# Nanobody side chains against a long-chain-fatty-acid–CoA ligase, change by change

The target is a long-chain-fatty-acid–CoA ligase from Teleostei, and the sequence shown may be one domain of it.

Target sequence: MEGENVATNEVTDILITVDCIEEANVYGVKVPGHEGRIGMAAVKLKDGHEFDGSDTYECVKTSLPIYARPRFIRIQNSLALTGTFKKIKAKLAEDGFNPATIHDPLYILDENKGYIPMTQEMYDSISSGRVRL

Starting nanobody: QVQLVETGGGLVQPGGSLKLSCAASGSIGDDYLLGWYRQAPGKQRELVATMLGSLPRISEDSVKGRFTISRDNAKNTVYLQMNSLKPEDTAVYYCNAVKIWEEELNYWGQGTQVTVSS

In silico complex, binder last:
Amino acid sequence: MEGENVATNEVTDILITVDCIEEANVYGVKVPGHEGRIGMAAVKLKDGHEFDGSDTYECVKTSLPIYARPRFIRIQNSLALTGTFKKIKAKLAEDGFNPATIHDPLYILDENKGYIPMTQEMYDSISSGRVRL
Amino acid sequence: QVQLVETGGGLVQPGGSLKLSCAASGSIGDDYLLGWYRQAPGKQRELVATMLGSLPRISEDSVKGRFTISRDNAKNTVYLQMNSLKPEDTAVYYCNAVKIWEEELNYWGQGTQVTVSS
């Protein structure tokens, strides 16, 4: 196990304790105006469950420091299993968080409401620098 | 650029204790995952404990209850307190720091030898 993978595994281990979450891939994405990367998770839900943004937020808030909490969540019916974890995460990171190009449901972390649906207006505000994450 | 320097290793009898220190040069803020790994002769390196911000975690079952990770932000240092040491704890112990979300920013120390023997 290499050191770089351990940081994201710490976050994954917390996410999979959430009742609705079966599996998660955790990675960093580039955000305009932000130095470095911001956390994001691609999540597979348990059969018969819908994503619970409030329950997920309570879990990450309780268990992770602020800078380790995924700011974005992407729901995938089936997480990619081909290739190495490094290659899978690199492709997910390259996809980013733009709802215009990502067809999976996307969520953004709101400090009061938890994970709420990501809208194009929110993306545009972040990308233009009108809203800082 | 971050440099990590481990100290505190040595020879100790079974049942003894050691406290390892890892001093960091430069700022390793709360956005770094700090870790202790160990590598015994002929074995692969394994994760022992991590510290994410102020959140400690012991990752190796065989050391739970015996090892504690802690951090002193003023000294920019992370510690591994090892109690009730056993011969199977014999290994080179390495300190690691990796910036969360930017896994390329990953730093290792040179390691410190811990030998538990009669």
């Amino acid at each position: 196990m290499e050191g770089e993978n351990v940081a994201t595994n710490e976050v994954t281990d917390i996410l999979i304790t959430v009742d609705c979450i079966e599996e998660a891939n955790v990675y960093g994405v580039k955000v305009p105006g932000h130095e470095g990367r911001i956390g994001m998770a691609a999540v597979k839900l348990k059969d018969g469950h819908e994503f619970d943004g409030s329950d997920t937020y309570e879990c990450v808030k309780t268990s992770l420091p602020i800078y380790a909490r995924p700011r974005f969540i992407r729901i995938q019916n089936s997480l990619a299993l081909t290739g190495t974890f490094k290659k899978i995460k690199a492709k997910l990171a390259e996809d980013g968080f733009n709802p215009a190009t990502i067809h999976d449901p996307l969520y953004i972390l709101d400090e009061n409401k938890g994970y709420i649906p990501m809208t194009q207006e929110m993306y545009d505000s972040i990308s233009s620098g009108r809203v800082r994450l | 650029q971050v440099q990590l320097v481990e100290t505190g290793g040595g020879l100790v009898q079974p049942g003894g204790s050691l406290k390892l220190s890892c001093a960091a040069s430069g700022s390793i803020g709360d956005d770094y995952l700090l870790g202790w790994y160990r590598q015994a002769p002929g074995k692969q390196r394994e994760l022992v404990a991590t510290m994410l911000g102020s959140l400690p975690r012991i990752s190796e079952d065989s050391v739970k209850g015996r090892f504690t990770i802690s951090r002193d932000n003023a000294k920019n240092t992370v510690y591994l307190q090892m109690n009730s040491l056993k011969p199977e704890d014999t290994a080179v112990y390495y300190c690691n720091a990796v910036k969360i979300w930017e896994e390329e920013l990953n730093y290792w120390g040179q390691g410190t030898q811990v030998t538990v023997s009669s």

Every structure, contact and binding outcome described here is computed, not measured.

## CDR1 and CDR2 around Y67 and E10

The first design is L52N + G53E, both in CDR2, and it underperforms the starting nanobody in silico by a wide margin. The binder's L52 had packed on the target's P65 and A68, while G53 only grazed Y67. With both changes in, the model no longer settles on a reliable pose. A likely reason is that polar asparagine is a poor replacement for leucine against a nonpolar patch, though the pair can't be separated. The starting nanobody remains the working design.

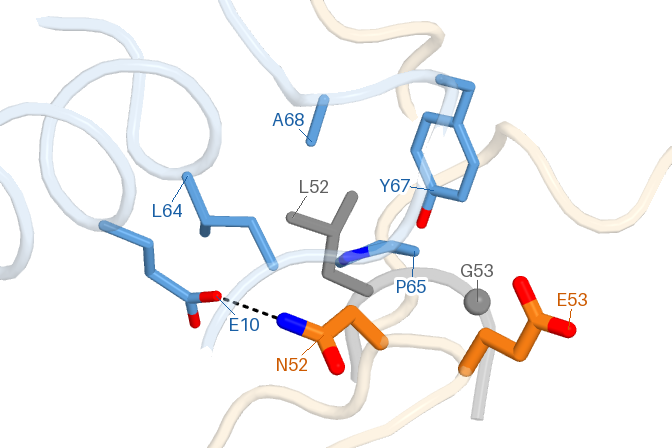
Close-up of L52N + G53E with the target's E10, L64, P65, Y67 and A68; the old side chains are gray, the new ones orange and the target's residues blue. Throughout, dashed lines are the polar contacts of just the one model drawn; some don't hold up in repeat predictions, and the text doesn't count them.

Next comes D30S + D31S + R57N, two changes in CDR1 and one in CDR2. It underperforms the working design in silico, though less drastically. Both serines still pack on the target's Y67, and the backbone of residue 30 keeps its hydrogen bond there. The clearer difference is at 57, where arginine had a salt bridge with the target's E10 and asparagine has only a hydrogen bond. Losing a positive charge beside an acid may explain the drop, but the serines could contribute. The working design is unchanged.

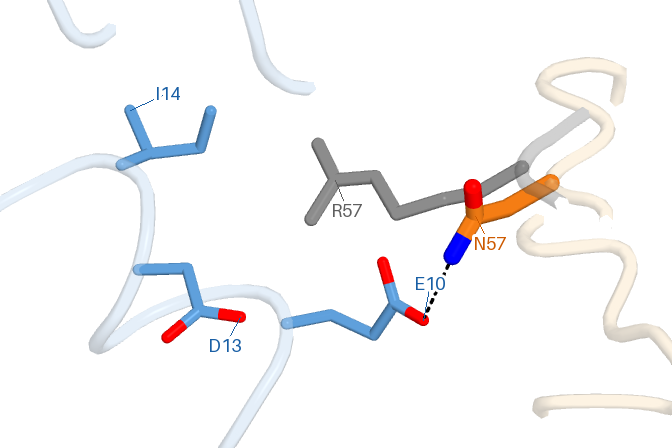
Close-up of R57N with the target's E10, D13 and I14.

D30L + G53R + L55V spans CDR1 and CDR2, and in silico it underperforms the working design heavily. D30 had packed on the target's Y67 and hydrogen-bonded to it through its backbone; G53 and L55 made only slight contact, G53 with Y67 and L55 with S63 and P65. None of the three new residues has a dependable predicted placement. Arginine puts a long, charged side chain where glycine had none, which may not fit against Y67, but any of the three could be responsible. The working design stays.

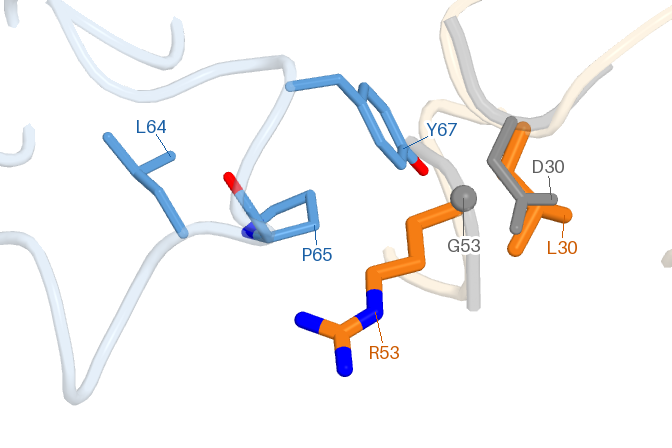
Close-up of D30L + G53R with the target's L64, P65 and Y67.

With L52Y + R57K, both in CDR2, the design underperforms the working design in silico. K57 keeps the salt bridge with the target's E10, so charge at that position is preserved. Y52 still packs on P65 and gains contact with E10 and a hydrogen bond to the backbone of A7, but it gives up A68. Nearby, the binder's L33 no longer packs on E10, and T50 loses its hydrogen bond to the same residue. The larger, more polar tyrosine perhaps disturbs its neighbors more than its new contacts repay. Nothing is carried forward.

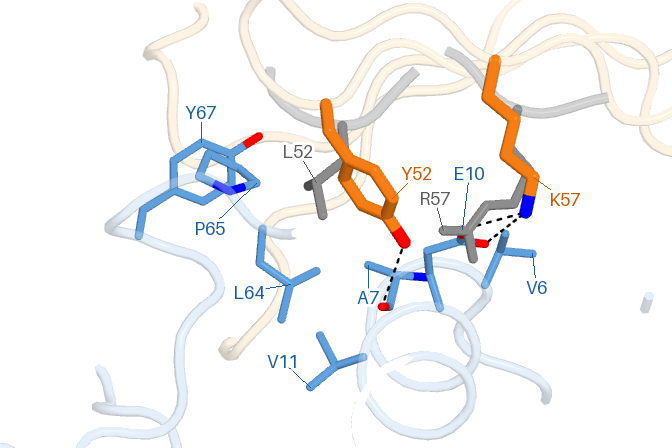
Close-up of L52Y + R57K with the target's V6, A7, E10, V11, L64, P65 and Y67.

## CDR3 and the edge of CDR2

E103D + N106D, both in CDR3, underperforms the working design in silico. D103 packs on the target's E4 just as E103 did, and D106 only brushes G3, where N106 had brushed both G3 and E4. Contacts alone say little here. One plausible reason is charge: E4 is acidic, and N106D adds another negative charge close to it. The working design is kept.

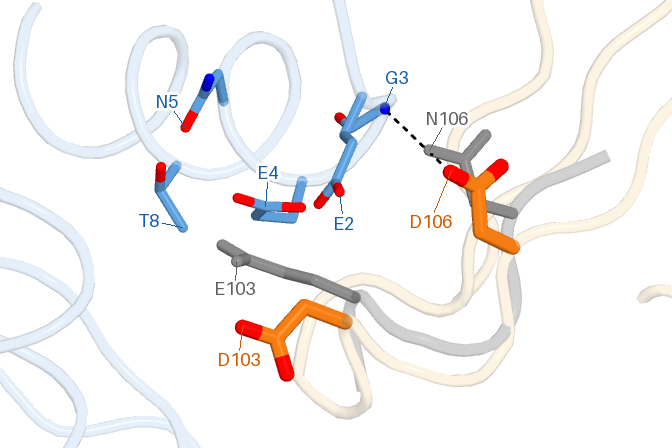
Close-up of E103D + N106D with the target's E2, G3, E4, N5 and T8.

S59Q in CDR2 + I100L in CDR3 performs on par with the working design in silico. S59 had no steady contact with the target, whereas Q59 hydrogen-bonds to E10; at the same time, T50 loses its own hydrogen bond to E10. L100 keeps packing on A68 but exchanges A7 and V11 for Y67. Leucine and isoleucine are similarly sized and nonpolar, so this looks like a trade of comparable contacts. The design is not adopted.

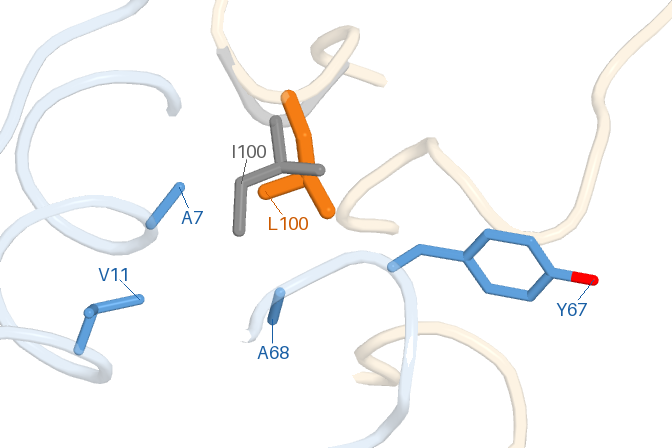
Close-up of I100L with the target's A7, V11, Y67 and A68.

L52V in CDR2 + W101D in CDR3 underperforms the working design in silico by a large margin. W101 has the broadest contact surface in the binder: it packs on the target's T8, V11, V26, Y27, G28, R37, I38, G39 and A68, and its side chain hydrogen-bonds to the backbone of Y67. With both changes, no trustworthy pose is predicted. Aspartate is small and charged, so it probably can't replace a large aromatic ring in this mostly nonpolar surface, although L52V may add to the loss. The working design stands.

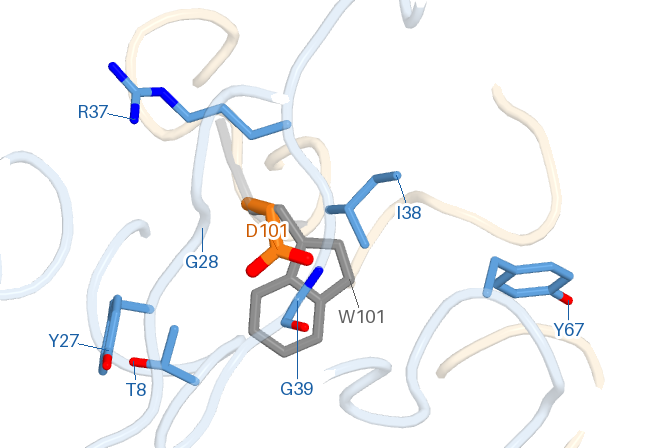
W101D laid onto the earlier design's pose, with the target's T8, Y27, G28, R37, I38, G39 and Y67.

L55I in CDR2 + E102D in CDR3 outperforms the working design in silico and replaces it. L55 had only grazed the target's S63 and P65, while I55 packs on L64. D102 reproduces what E102 did, packing on G36 and R37 and hydrogen-bonding through its side chain to the backbone of R37. The added nonpolar contact at 55 may help, but the two changes were made together, and the listed contacts at 102 reveal no difference.

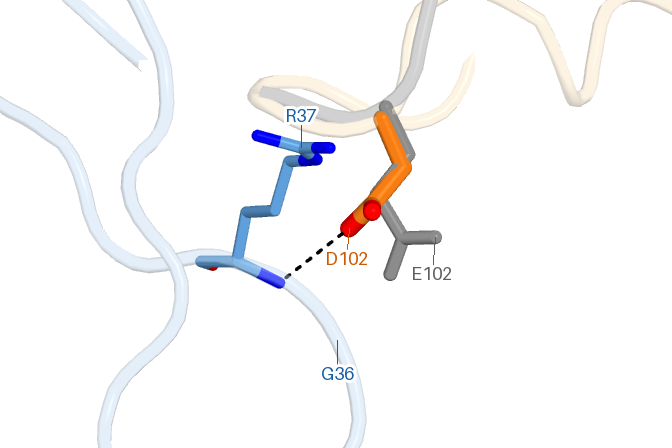
Close-up of E102D with the target's G36 and R37.

## CDR2 beside E10, and the W101 surface

G53K + R57K, both in CDR2, underperforms the new working design in silico by a wide margin. On paper there are gains: K53 packs on the target's Y67, and K57 forms a salt bridge with E10, where R57 was only packing. Yet L52 shifts from A68 to Y67, and I55 loses L64. Replacing glycine with a long lysine may upset these nonpolar neighbors, though the pair doesn't isolate it. I55 and D102 stay, along with G53 and R57.

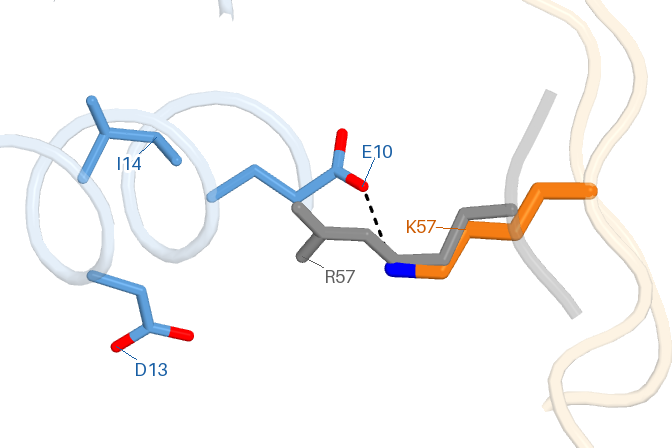
Close-up of R57K with the target's E10, D13 and I14.

L52I + G53V in CDR2, joined by W101T in CDR3, underperforms the working design in silico, again heavily. L52 had packed on the target's P65 and A68, and W101 on a wide surface from V11 to A68, with its hydrogen bond to the backbone of Y67. The model finds no convincing placement for the changed residues. Threonine is far smaller than tryptophan and has no aromatic ring, so lost packing is a reasonable suspect, but the changes at 52 and 53 cloud the reading. The working design holds.

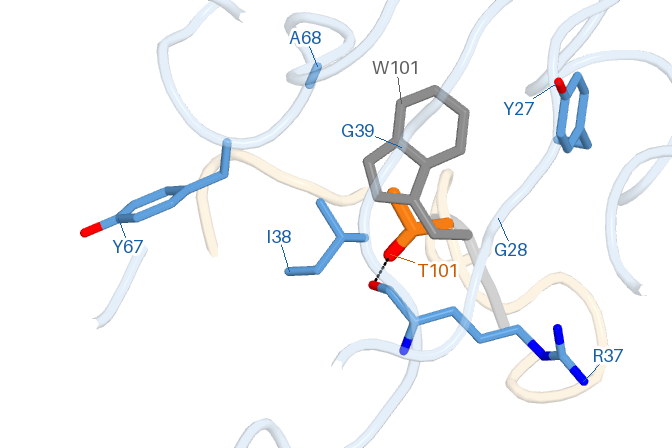
Close-up of W101T with the target's Y27, G28, R37, I38, G39, Y67 and A68.

R57K in CDR2 + E103H in CDR3 outperforms the working design in silico and takes its place. K57 makes a salt bridge with the target's E10. H103 still packs on E4 and adds a hydrogen bond to it, and the framework residue Y37 now packs on E2. T50 loses its hydrogen bond to E10, so the gain isn't uniform. Swapping an acid for histidine next to acidic E4 plausibly relieves repulsion, but credit can't be divided between the two changes.

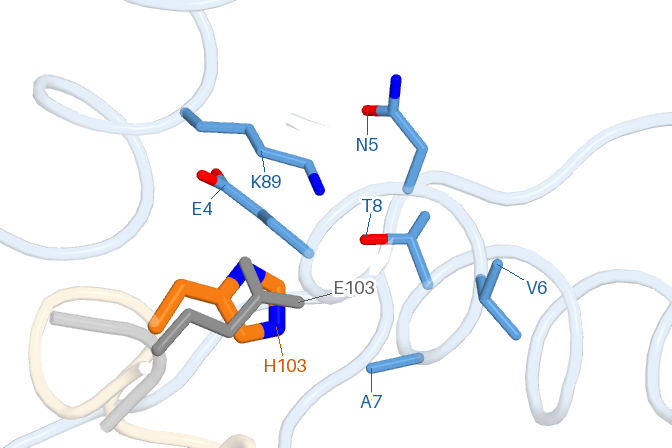
Close-up of E103H with the target's E4, N5, V6, A7, T8 and K89.

K57D in CDR2 + V98A in CDR3 underperforms the updated working design in silico by a wide margin. K57 had a salt bridge with the target's E10, and V98 packed on G3. No reliable pose emerges with the new pair. Aspartate puts negative charge where lysine had met an acid, so repulsion is a likely contributor; alanine is also smaller than valine and offers less to pack. K57 and V98 remain.

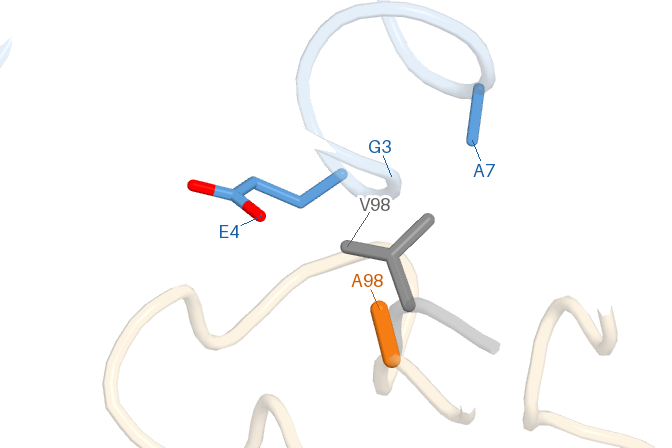
Close-up of V98A with the target's G3, E4 and A7.

## CDR1 and CDR3 beside the acidic residues

D30N + L33H in CDR1, with L105Y in CDR3, outperforms the working design in silico and becomes the new one. N30 packs on the target's Y67 as D30 did. H33 keeps L33's packing on V6, A7 and E10 and adds a hydrogen bond to E10, while residue 105 has no steady target contact before or after. Elsewhere, T50 and N106 gain hydrogen bonds to E10 and E4, V98 packs on E4, K57 loses its salt bridge and H103 its hydrogen bond. A polar group at 33 beside acidic E10 may help, but the three changes aren't separated.

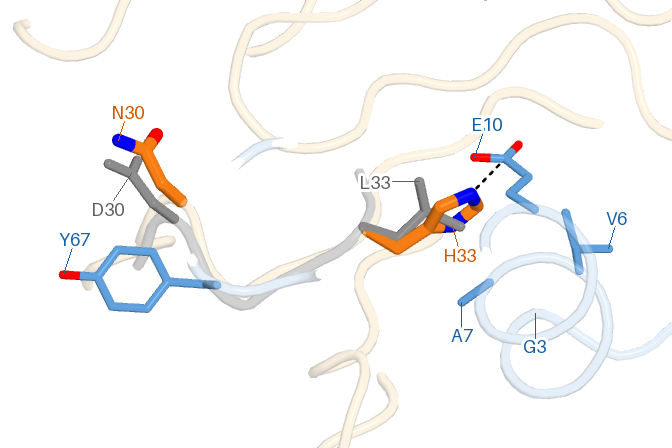
Close-up of D30N + L33H with the target's G3, V6, A7, E10 and Y67.

L52I in CDR2 + V98I + W101F in CDR3 underperforms the working design in silico. I52 keeps P65 but trades A68 for E10, and I98 packs on G3 as well as E4. F101 retains V26, I38, G39 and A68, yet loses V11, Y27, G28, R37 and the hydrogen bond to the backbone of Y67. Phenylalanine is aromatic but smaller than tryptophan and can't form that side-chain hydrogen bond, which probably matters here. The working design remains in place.

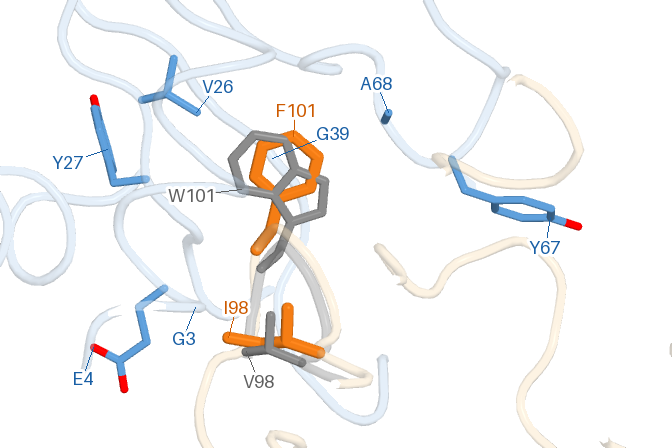
Close-up of V98I + W101F with the target's G3, E4, V26, Y27, G39, Y67 and A68.

T50V in CDR2 + H103Y in CDR3 underperforms the working design in silico by a large margin. V50 can't make T50's side-chain hydrogen bond to the target's E10 and merely grazes V6 and E10. Y103 still packs on E4. H33 also loses its contacts with E10, and N30 its packing on Y67, even though K57 regains its salt bridge. Less polar contact around E10 may be part of the cause, with the share due to H103Y unknown. Neither change is kept.

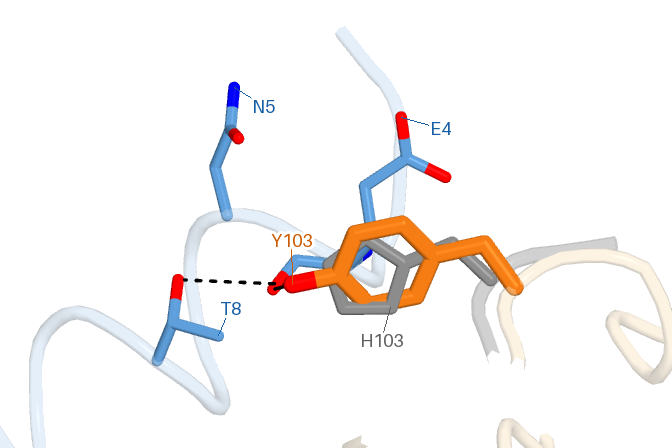
Close-up of H103Y with the target's E4, N5 and T8.

H33Y in CDR1 + H103Q in CDR3 underperforms the working design in silico. Y33 matches H33's listed contacts, including the hydrogen bond to the target's E10, and Q103 packs on E4 as H103 did. K57 regains its salt bridge with E10, but T50 and N106 lose their hydrogen bonds to E10 and E4. Those losses may weigh against the design, though the contacts don't settle which change is behind them. The working design is retained.

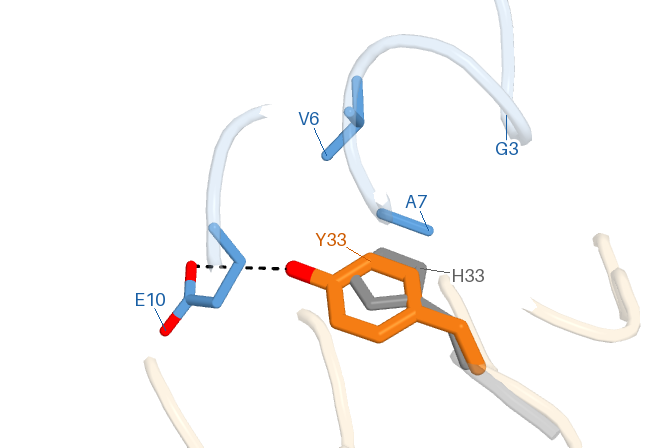
Close-up of H33Y with the target's G3, V6, A7 and E10.

The best design overall is therefore the one carrying D30N, L33H, L55I, R57K, E102D, E103H and L105Y. It outperforms the starting nanobody in silico by a wide margin, with a confidently predicted interface.

Final sequence: QVQLVETGGGLVQPGGSLKLSCAASGSIGNDYHLGWYRQAPGKQRELVATMLGSIPKISEDSVKGRFTISRDNAKNTVYLQMNSLKPEDTAVYYCNAVKIWDHEYNYWGQGTQVTVSS

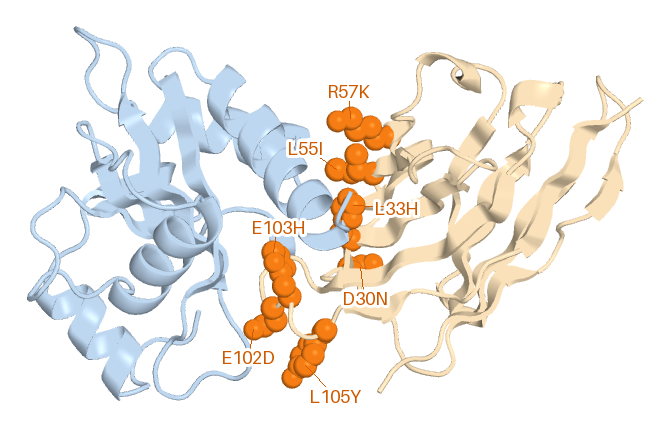
The whole final complex, with the target pale blue, the binder pale orange and the side chains that differ from the start shown as orange spheres.

## What this target wants from a binder

The predictions most consistently favor tryptophan at 101. It covers a broad surface from V11 to A68 on the target and hydrogen-bonds to the backbone of Y67. Aspartate, threonine and phenylalanine there all appear in weaker designs, although always alongside other changes.

At 52, leucine against P65 and A68 is favored over every replacement tried, including valine and isoleucine, with the same caveat. Glycine is the safer choice at 53, since every design with a side chain there falls far behind. A nonpolar residue at 100 suits the A7 and A68 area, and leucine does about as well as isoleucine, judging from a paired change.

The target's E4 and E10 favor polar or positively charged partners. Lysine or arginine fits at 57, histidine at 33 and 103, and threonine at 50, but no single contact with E10 looks indispensable, because T50's hydrogen bond disappears in one of the improved designs. Added acids near E4 or E10 are best avoided, as the designs with D57 or D106 suggest. An acid does suit 102, where D102 meets R37 and in the final model forms a salt bridge with it.

At 30, asparagine appears in an improved design, while serine and leucine appear in weaker ones. Since most of these changes came in groups, testing them one at a time would show which really carry the predicted gain.